Client: The target is small ribosomal subunit protein bS6.

Target sequence: MRTYEFVSIFNTKEDNYAVGLKAVKELLQKHGVEISSEEDMSDRQLAYPVKKEERGHYHLFVIKAAPESLVKIDEDLKLTPSVLKYLFVKQEK

Starting nanobody: QLQLVESGGGLVQAGGSMRLSCAASRNIAKEDVGWHRQAPGKQRELVAKIYDGKTTYADSVKGRFTISRDNTKNTVYLQMNSLKVEDTAVYYCAAFIFDPIKRYWGQGTQVTVSS

Predicted complex (target, then binder):
């Protein structure tokens, strides 16, 4: 188990943030990921358009996960329509 | 690259006050900036955050701590009042940059509250 910062960026239109966040939490739970903390980082302007969107709603998780689980989570995230972009950053401290 | 330097920590008696400063190497007026703390044997926790004029506090510090920003000095402050022994920790300044996405941490400053 390792600690990661996991950033998800959601479509800001309609209820995509709420729907997408629920879907992301469900797929984290499905793969045995422990959420240590989370933070709503608000709607923000993107540096460049993603999937034709100019804005994204950012959400930060601090998670504990097995590295092999991240591979499976990555595949599920690619199939999650409300998620514009995401990244995992291994926590070094 | 962004560098954050904390200062103002030290030893203080319970009930006392202390102000921490976080000086940034460049303009952070629009960034998500916060204070986290880590007590021995515990996980690092968010204490206070400021973004777009909005502030957020951990329940354990509400009413006692105040985060503020000086737009002219690239500096964020944490005013800590009514300090308790359980506030003893290393306090870290953190900024979250959204392009490219990265969190930056300072080196930390020790706050020790004695009874």
């Amino acid at each position: 188990m390792r600690t990661y910062e996991f950033v998800s960026i959601f479509n800001t239109k309609e209820d995509n943030y709420a729907v997408g966040l629920k879907a992301v939490k469900e797929l984290l739970q499905k793969h045995g990921v422990e959420i240590s903390s989370e933070e709503d980082m608000s709607d923000r302007q993107l540096a460049y358009p993603v999937k034709k969107e100019e804005r994204g709603h950012y959400h930060l998780f601090v998670i504990k996960a097995a590295p092999e689980s991240l591979v499976k989570i990555d595949e599920d995230l690619k199939l999650t329509p409300s998620v514009l972009k995401y990244l995992f950053v291994k926590q070094e401290k | 690259q962004l560098q954050l330097v904390e200062s103002g920590g030290g030893l203080v008696q319970a009930g006392g006050s202390m102000r921490l400063s976080c000086a940034a190497s460049r303009n952070i007026a629009k960034e998500d900036v916060g204070w986290h703390r880590q007590a021995p044997g515990k996980q690092r926790e968010l204490v206070a955050k400021i973004y777009d004029g909005k502030t957020t506090y951990a329940d354990s510090v509400k009413g006692r701590f105040t985060i503020s920003r000086d737009n002219t000095k690239n500096t964020v402050y944490l005013q800590m009042n009514s300090l308790k022994v359980e506030d003893t920790a290393v306090y870290y300044c953190a900024a979250f940059i959204f392009d490219p996405i990265k969190r930056y941490w300072g080196q930390g400053t020790q706050v020790t509250v004695s009874s």

Consultant: Every structure and outcome here is a computed prediction about the interface, not an experimental measurement.

Client: Numbering sequentially along each chain, what does the binder's Phe98Tyr do in CDR3?

Consultant: Phe98 has no assignable contacts, because the starting design lacks a reliable pose. The predicted effect is neutral. The added hydroxyl leaves the placement uncertain, and the start remains the best design so far.

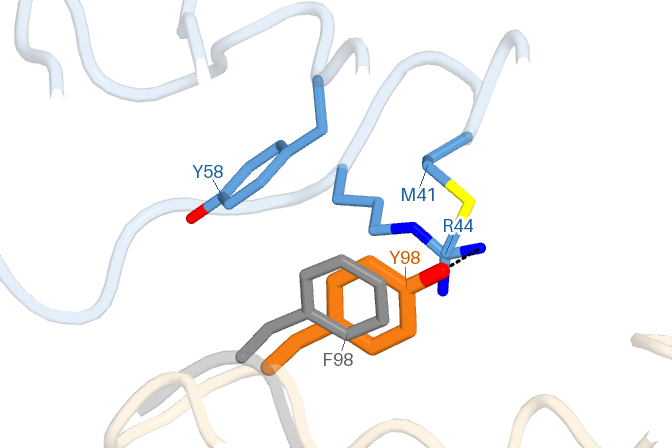
Phe98Tyr, with the old side chain gray, the new one orange, and target Met41, Arg44 and Tyr58 blue. Only one of the repeated predictions is pictured each time, with dashes for its possible hydrogen bonds; the description keeps to bonds found in a majority of the models.

Client: And Lys49His, in CDR2?

Consultant: Lys49 likewise has no known partner. The mutation is computed to be unfavorable and is dropped. The pose stays unresolved, so contacts cannot say why.

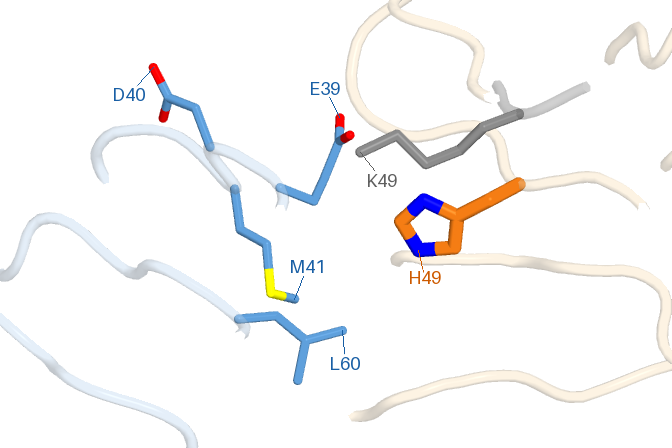
Lys49His beside target Glu39, Asp40 and Met41.

Client: What about Arg103Trp, in CDR3?

Consultant: Arg103's contacts are undefined too. Trading its positive charge for an aromatic ring is expected to reduce affinity. No clear interface emerges, and arginine stays.

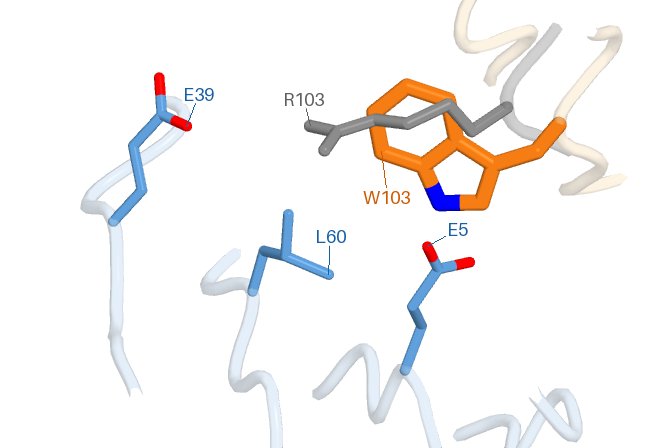
Arg103Trp near target Glu5, Glu39 and Leu60.

Client: How does Lys30Asp fare in CDR1?

Consultant: Lys30 has no established contact, and reversing its charge is predicted to be tolerated, without benefit. The binder still finds no definite position, so the start is retained.

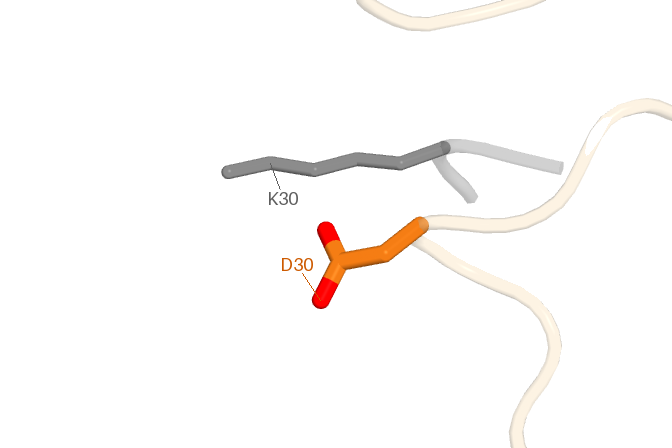
Lys30Asp, with no target residue close enough to draw.

Client: And the opposite reversal in that loop, Asp32Lys?

Consultant: What Asp32 touches is unknown. The predicted effect is negative, with no dependable pose to explain it, and the mutant is set aside.

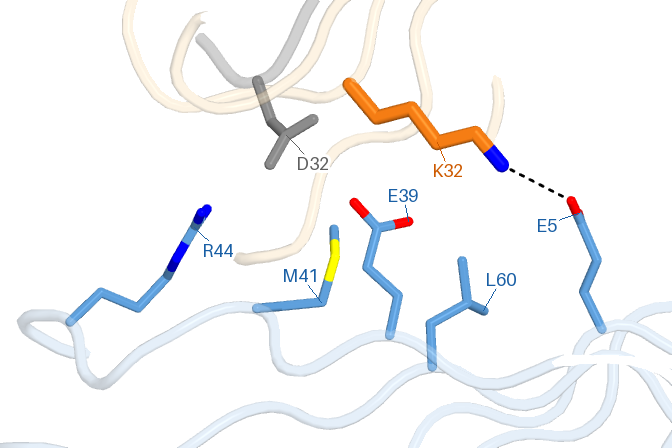
Asp32Lys with target Glu39, Met41 and Arg44.

Client: What happens with Asp32Glu/Tyr51Trp/Phe96Asp?

Consultant: This changes one residue in each CDR, none with defined contacts. The combination is computed to be unfavorable and is discarded. Its placement remains uncertain, and no single mutation can be blamed.

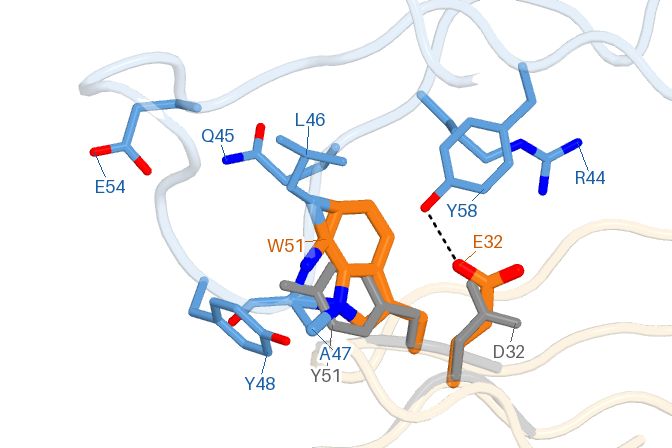
Tyr51Trp and Asp32Glu near target Arg44, Tyr48 and Tyr58, with the old binder laid onto the new pose.

Client: What about Lys30Asp/Glu31Asp/Asp32Leu?

Consultant: These CDR1 residues have no identifiable partners beforehand. The mutant is expected to enhance affinity greatly and becomes the best design so far. A clear pose appears, with Leu32 against target Met41, while Asp30 and Asp31 make no consistent contact.

Replacing a charge with a hydrophobic side chain beside methionine plausibly helps. Lys30Asp alone is neutral in the predictions, but the contributions of Glu31Asp and Asp32Leu are not separated.

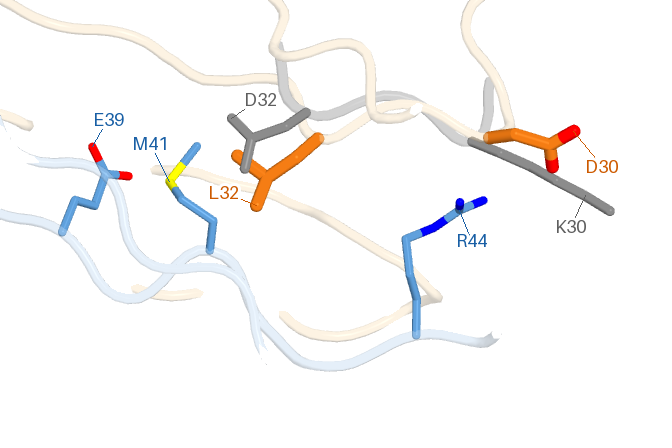
Asp32Leu and Lys30Asp with target Glu39, Met41 and Arg44.

Client: From there, what does Leu32Tyr/Asp99Glu/Ile101Tyr do?

Consultant: Leu32 rests on target Met41. In CDR3, Asp99 grazes target Ala47, and Ile101 lies against target Val7, Tyr58 and Leu87. The mutant is predicted to be severely damaging and is rejected. The defined pose disappears, perhaps because the tyrosines are too bulky, though any of the mutations could contribute.

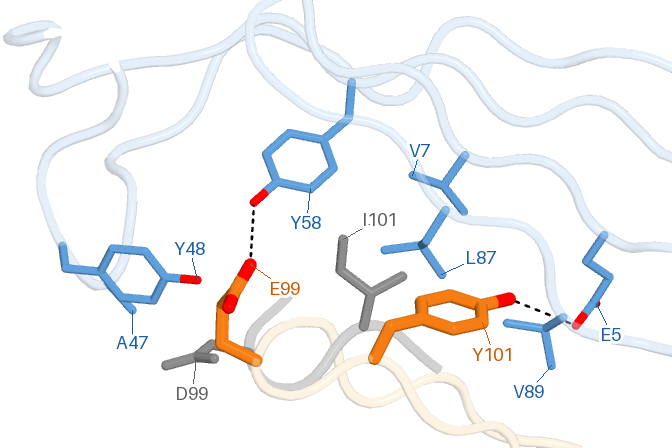
Ile101Tyr and Asp99Glu among target Val7, Ala47, Tyr58 and Leu87.

Client: And Pro100Lys, in CDR3?

Consultant: Pro100 makes no lasting contact with the target. The predicted effect is positive, making this the best design so far. Lys100 only brushes target Leu87, but binder Ile101 gains target Ile9 and Lys85, and binder Arg103 settles against target Glu5. Ile101 leaves target Tyr58, and binder Tyr51 loses its hydrogen bond to target Arg44. Removing proline's backbone constraint may let the loop seat its other side chains better.

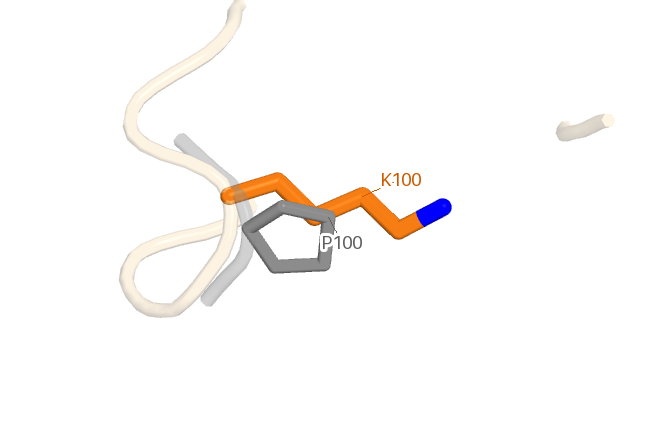
Pro100Lys, with no target residue near enough to show.

Client: How about Tyr51Glu/Phe98Pro/Lys100Arg?

Consultant: Tyr51, in CDR2, touches target Ser42, Phe98 lies against target Arg44 and Tyr58, and Lys100 skims target Leu87. The set is computed to be unfavorable and is not kept.

Yet Glu51 forms a salt bridge with Arg44, Pro98 keeps both partners and adds a backbone hydrogen bond to Tyr58, and Arg100 still skims Leu87. Binder Trp105 also gains a hydrogen bond to target Glu5. These gains do not explain the result; lost aromatic surface may outweigh them.

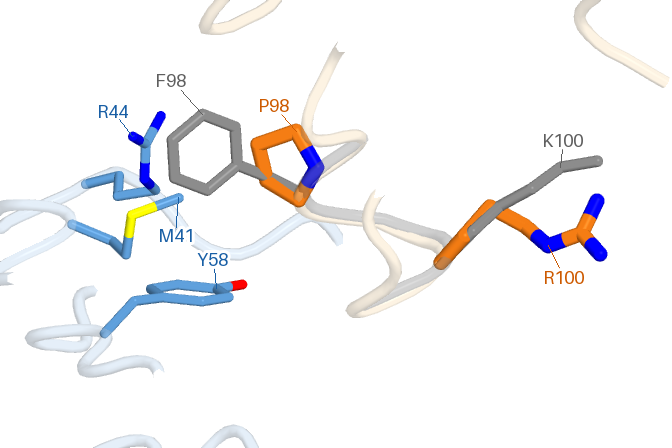
Phe98Pro and Lys100Arg with target Met41, Arg44 and Tyr58.

Client: What does Lys100Arg/Ile101Val/Arg103Asn do?

Consultant: Lys100 lightly touches target Leu87, while Ile101 covers target Val7, Ile9, Lys85 and Leu87. Arg103 lies along target Glu5 and Leu60 and forms salt bridges with Glu5 and Glu39. The mutant is expected to reduce affinity sharply and is dropped. No reliable pose survives, possibly because it removes the charge facing those glutamates while shrinking a hydrophobic anchor.

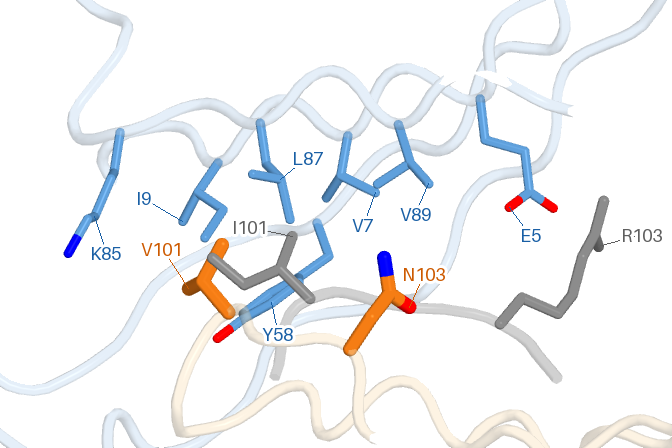
Ile101Val and Arg103Asn near target Glu5, Val7, Ile9 and Leu87.

Client: And Ile101Met by itself?

Consultant: Ile101 sits on the target's strands at Val7, Ile9, Lys85 and Leu87. Methionine is predicted to be advantageous and joins the best design so far. It keeps those partners and adds target Tyr86, suggesting that a longer, flexible chain follows this surface better. Binder Tyr51 regains its hydrogen bond to target Arg44, and framework Trp105 makes one to target Glu5.

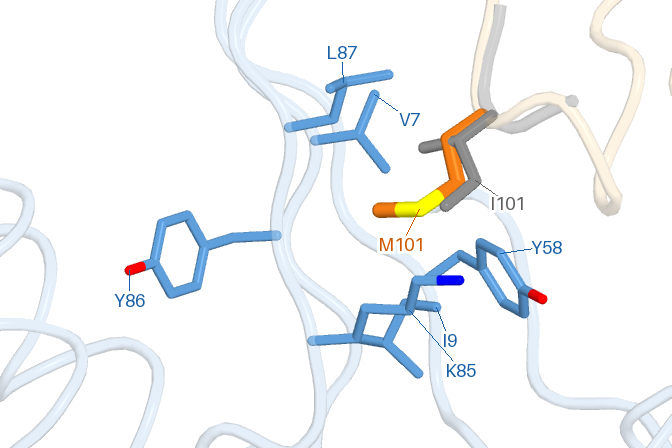
Ile101Met with target Val7, Ile9, Lys85, Tyr86 and Leu87.

Client: What about Phe96Leu/Met101Val/Arg103Tyr?

Consultant: Phe96 nestles among target Val7, Met41, Tyr58 and Leu60, Met101 covers the patch just described, and Arg103 pairs with target Glu5 and Glu39. The predicted effect is strongly negative, so all three stay. The pose becomes indeterminate. Smaller hydrophobic side chains and the missing charge are both plausible causes.

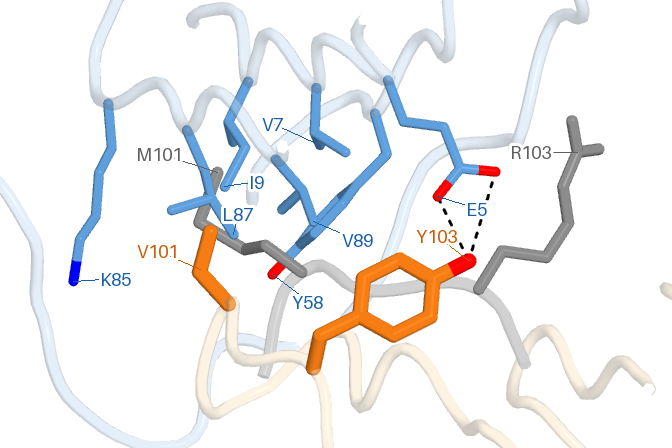
Met101Val and Arg103Tyr beside target Glu5, Val7, Ile9 and Leu87.

Client: How does Phe98Tyr fare in this background?

Consultant: Phe98 contacts target Arg44 and Tyr58. Tyrosine is predicted to be tolerated but no better, so phenylalanine stays. Tyr98 keeps both contacts and hydrogen-bonds to the backbone of target Met41, while binder Tyr51 leans on Arg44. However, target Glu5 loses its packing with binder Arg103 and its hydrogen bond with binder Trp105, which may cancel the gains.

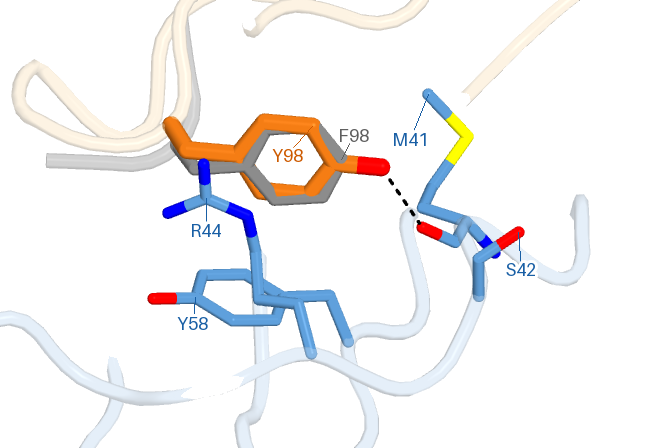
Phe98Tyr with target Met41, Ser42, Arg44 and Tyr58.

Client: And Phe98Val?

Consultant: This replaces the same ring against target Arg44 and Tyr58. It is computed to be highly unfavorable and is rejected. Val98 touches target Met41 and Arg44 but not Tyr58, and the pose shifts.

Binder Leu32 loses Met41, and binder Lys49 trades its packing on target Glu39 and hydrogen bond to Asp40 for a bond to the Glu38 backbone. Binder Tyr51 picks up Glu39 and the Met41 backbone. The ring probably helps hold the binder in register.

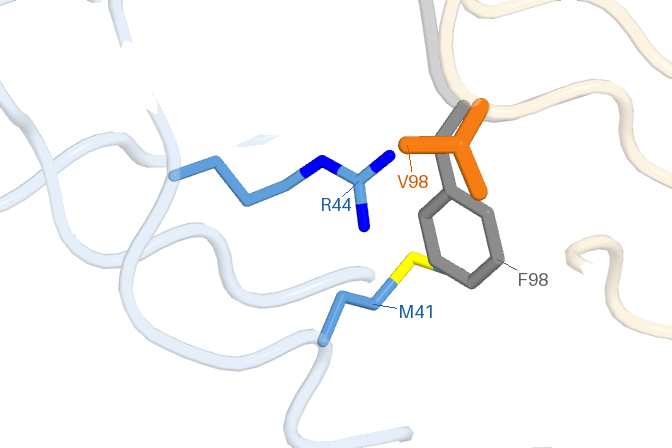
Phe98Val near target Met41 and Arg44, with the old binder laid onto the new pose.

Client: What happens with Leu32Ile/Phe96Trp/Phe98Tyr?

Consultant: Leu32 meets target Met41; Phe96 meets target Val7, Met41, Tyr58 and Leu60; Phe98 meets target Arg44 and Tyr58. Together the mutations are expected to reduce affinity and are not carried forward.

Ile32 and Tyr98 keep those partners, with Tyr98 again bonding to the Met41 backbone, but Trp96 misses Leu60. Target Arg44 gains a salt bridge with binder Asp99 and loses its hydrogen bond with Tyr51, while binder Met101 leaves target Ile9 and Lys85. The larger ring at 96 may displace the loop, though this mutant cannot isolate that.

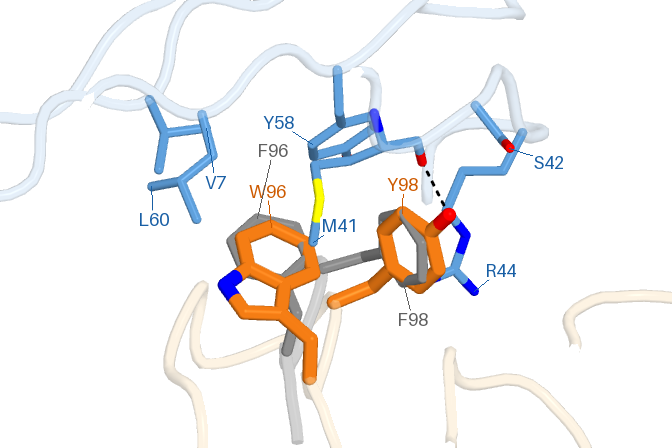
Phe96Trp and Phe98Tyr among target Val7, Met41, Arg44, Tyr58 and Leu60.

Client: And Phe96Trp alone?

Consultant: Phe96 occupies that same hydrophobic site. The mutation is predicted to be very damaging and is discarded. Trp96 retains target Val7, Met41 and Leu60 but loses Tyr58. The changes at binder Asp99, Tyr51 and Met101 all recur, supporting the inference that tryptophan is too large to fit without disturbing its neighbors.

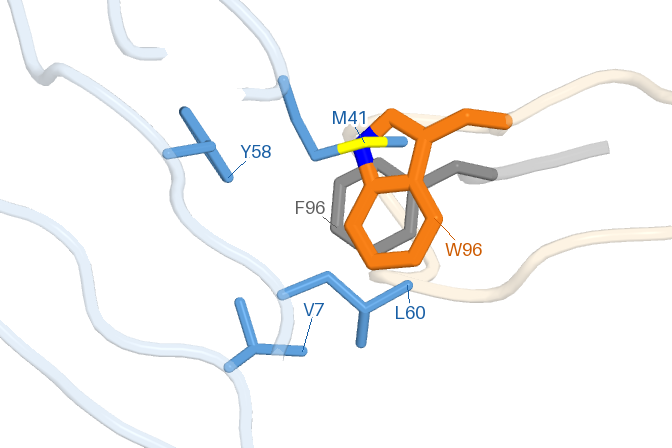
Phe96Trp with target Val7, Met41, Tyr58 and Leu60.

Client: Which design is best overall?

Consultant: The one carrying Lys30Asp/Glu31Asp/Asp32Leu/Pro100Lys/Ile101Met. It is computed to be far more favorable than the start and has a confidently predicted interface.

Its sequence is: QLQLVESGGGLVQAGGSMRLSCAASRNIADDLVGWHRQAPGKQRELVAKIYDGKTTYADSVKGRFTISRDNTKNTVYLQMNSLKVEDTAVYYCAAFIFDKMKRYWGQGTQVTVSS

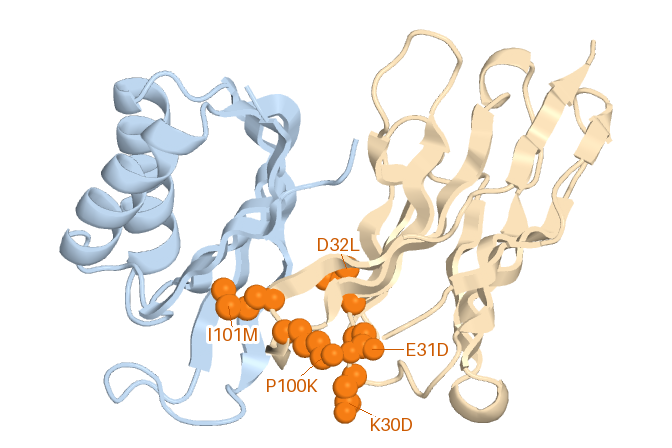
The final complex, with the target pale blue, the binder pale orange, and side chains that differ from the start as orange spheres.

Client: What does this target want from a binder?

Consultant: The predictions favor hydrophobic coverage of its strands: binder Leu32 on target Met41, Phe96 among target Val7, Met41, Tyr58 and Leu60, and a flexible Met101 reaching target Val7, Ile9 and Lys85 through Leu87. Binder position 98 suits phenylalanine or tyrosine against target Arg44 and Tyr58, and lysine is preferred to proline at 100.

Around that core, they favor positive side chains facing the target's acids: binder Lys49 with Glu39, and Arg103 with Glu5 and Glu39. Binder Tyr51 and the Asp30 backbone hydrogen-bond to target Arg44, and Trp105 to target Glu5.

They argue against a charge at binder position 32, tryptophan at 96, valine at 98, and combinations that shrink 101 while removing Arg103. An extra hydrogen bond or salt bridge is not expected to help if it comes at the cost of that packing.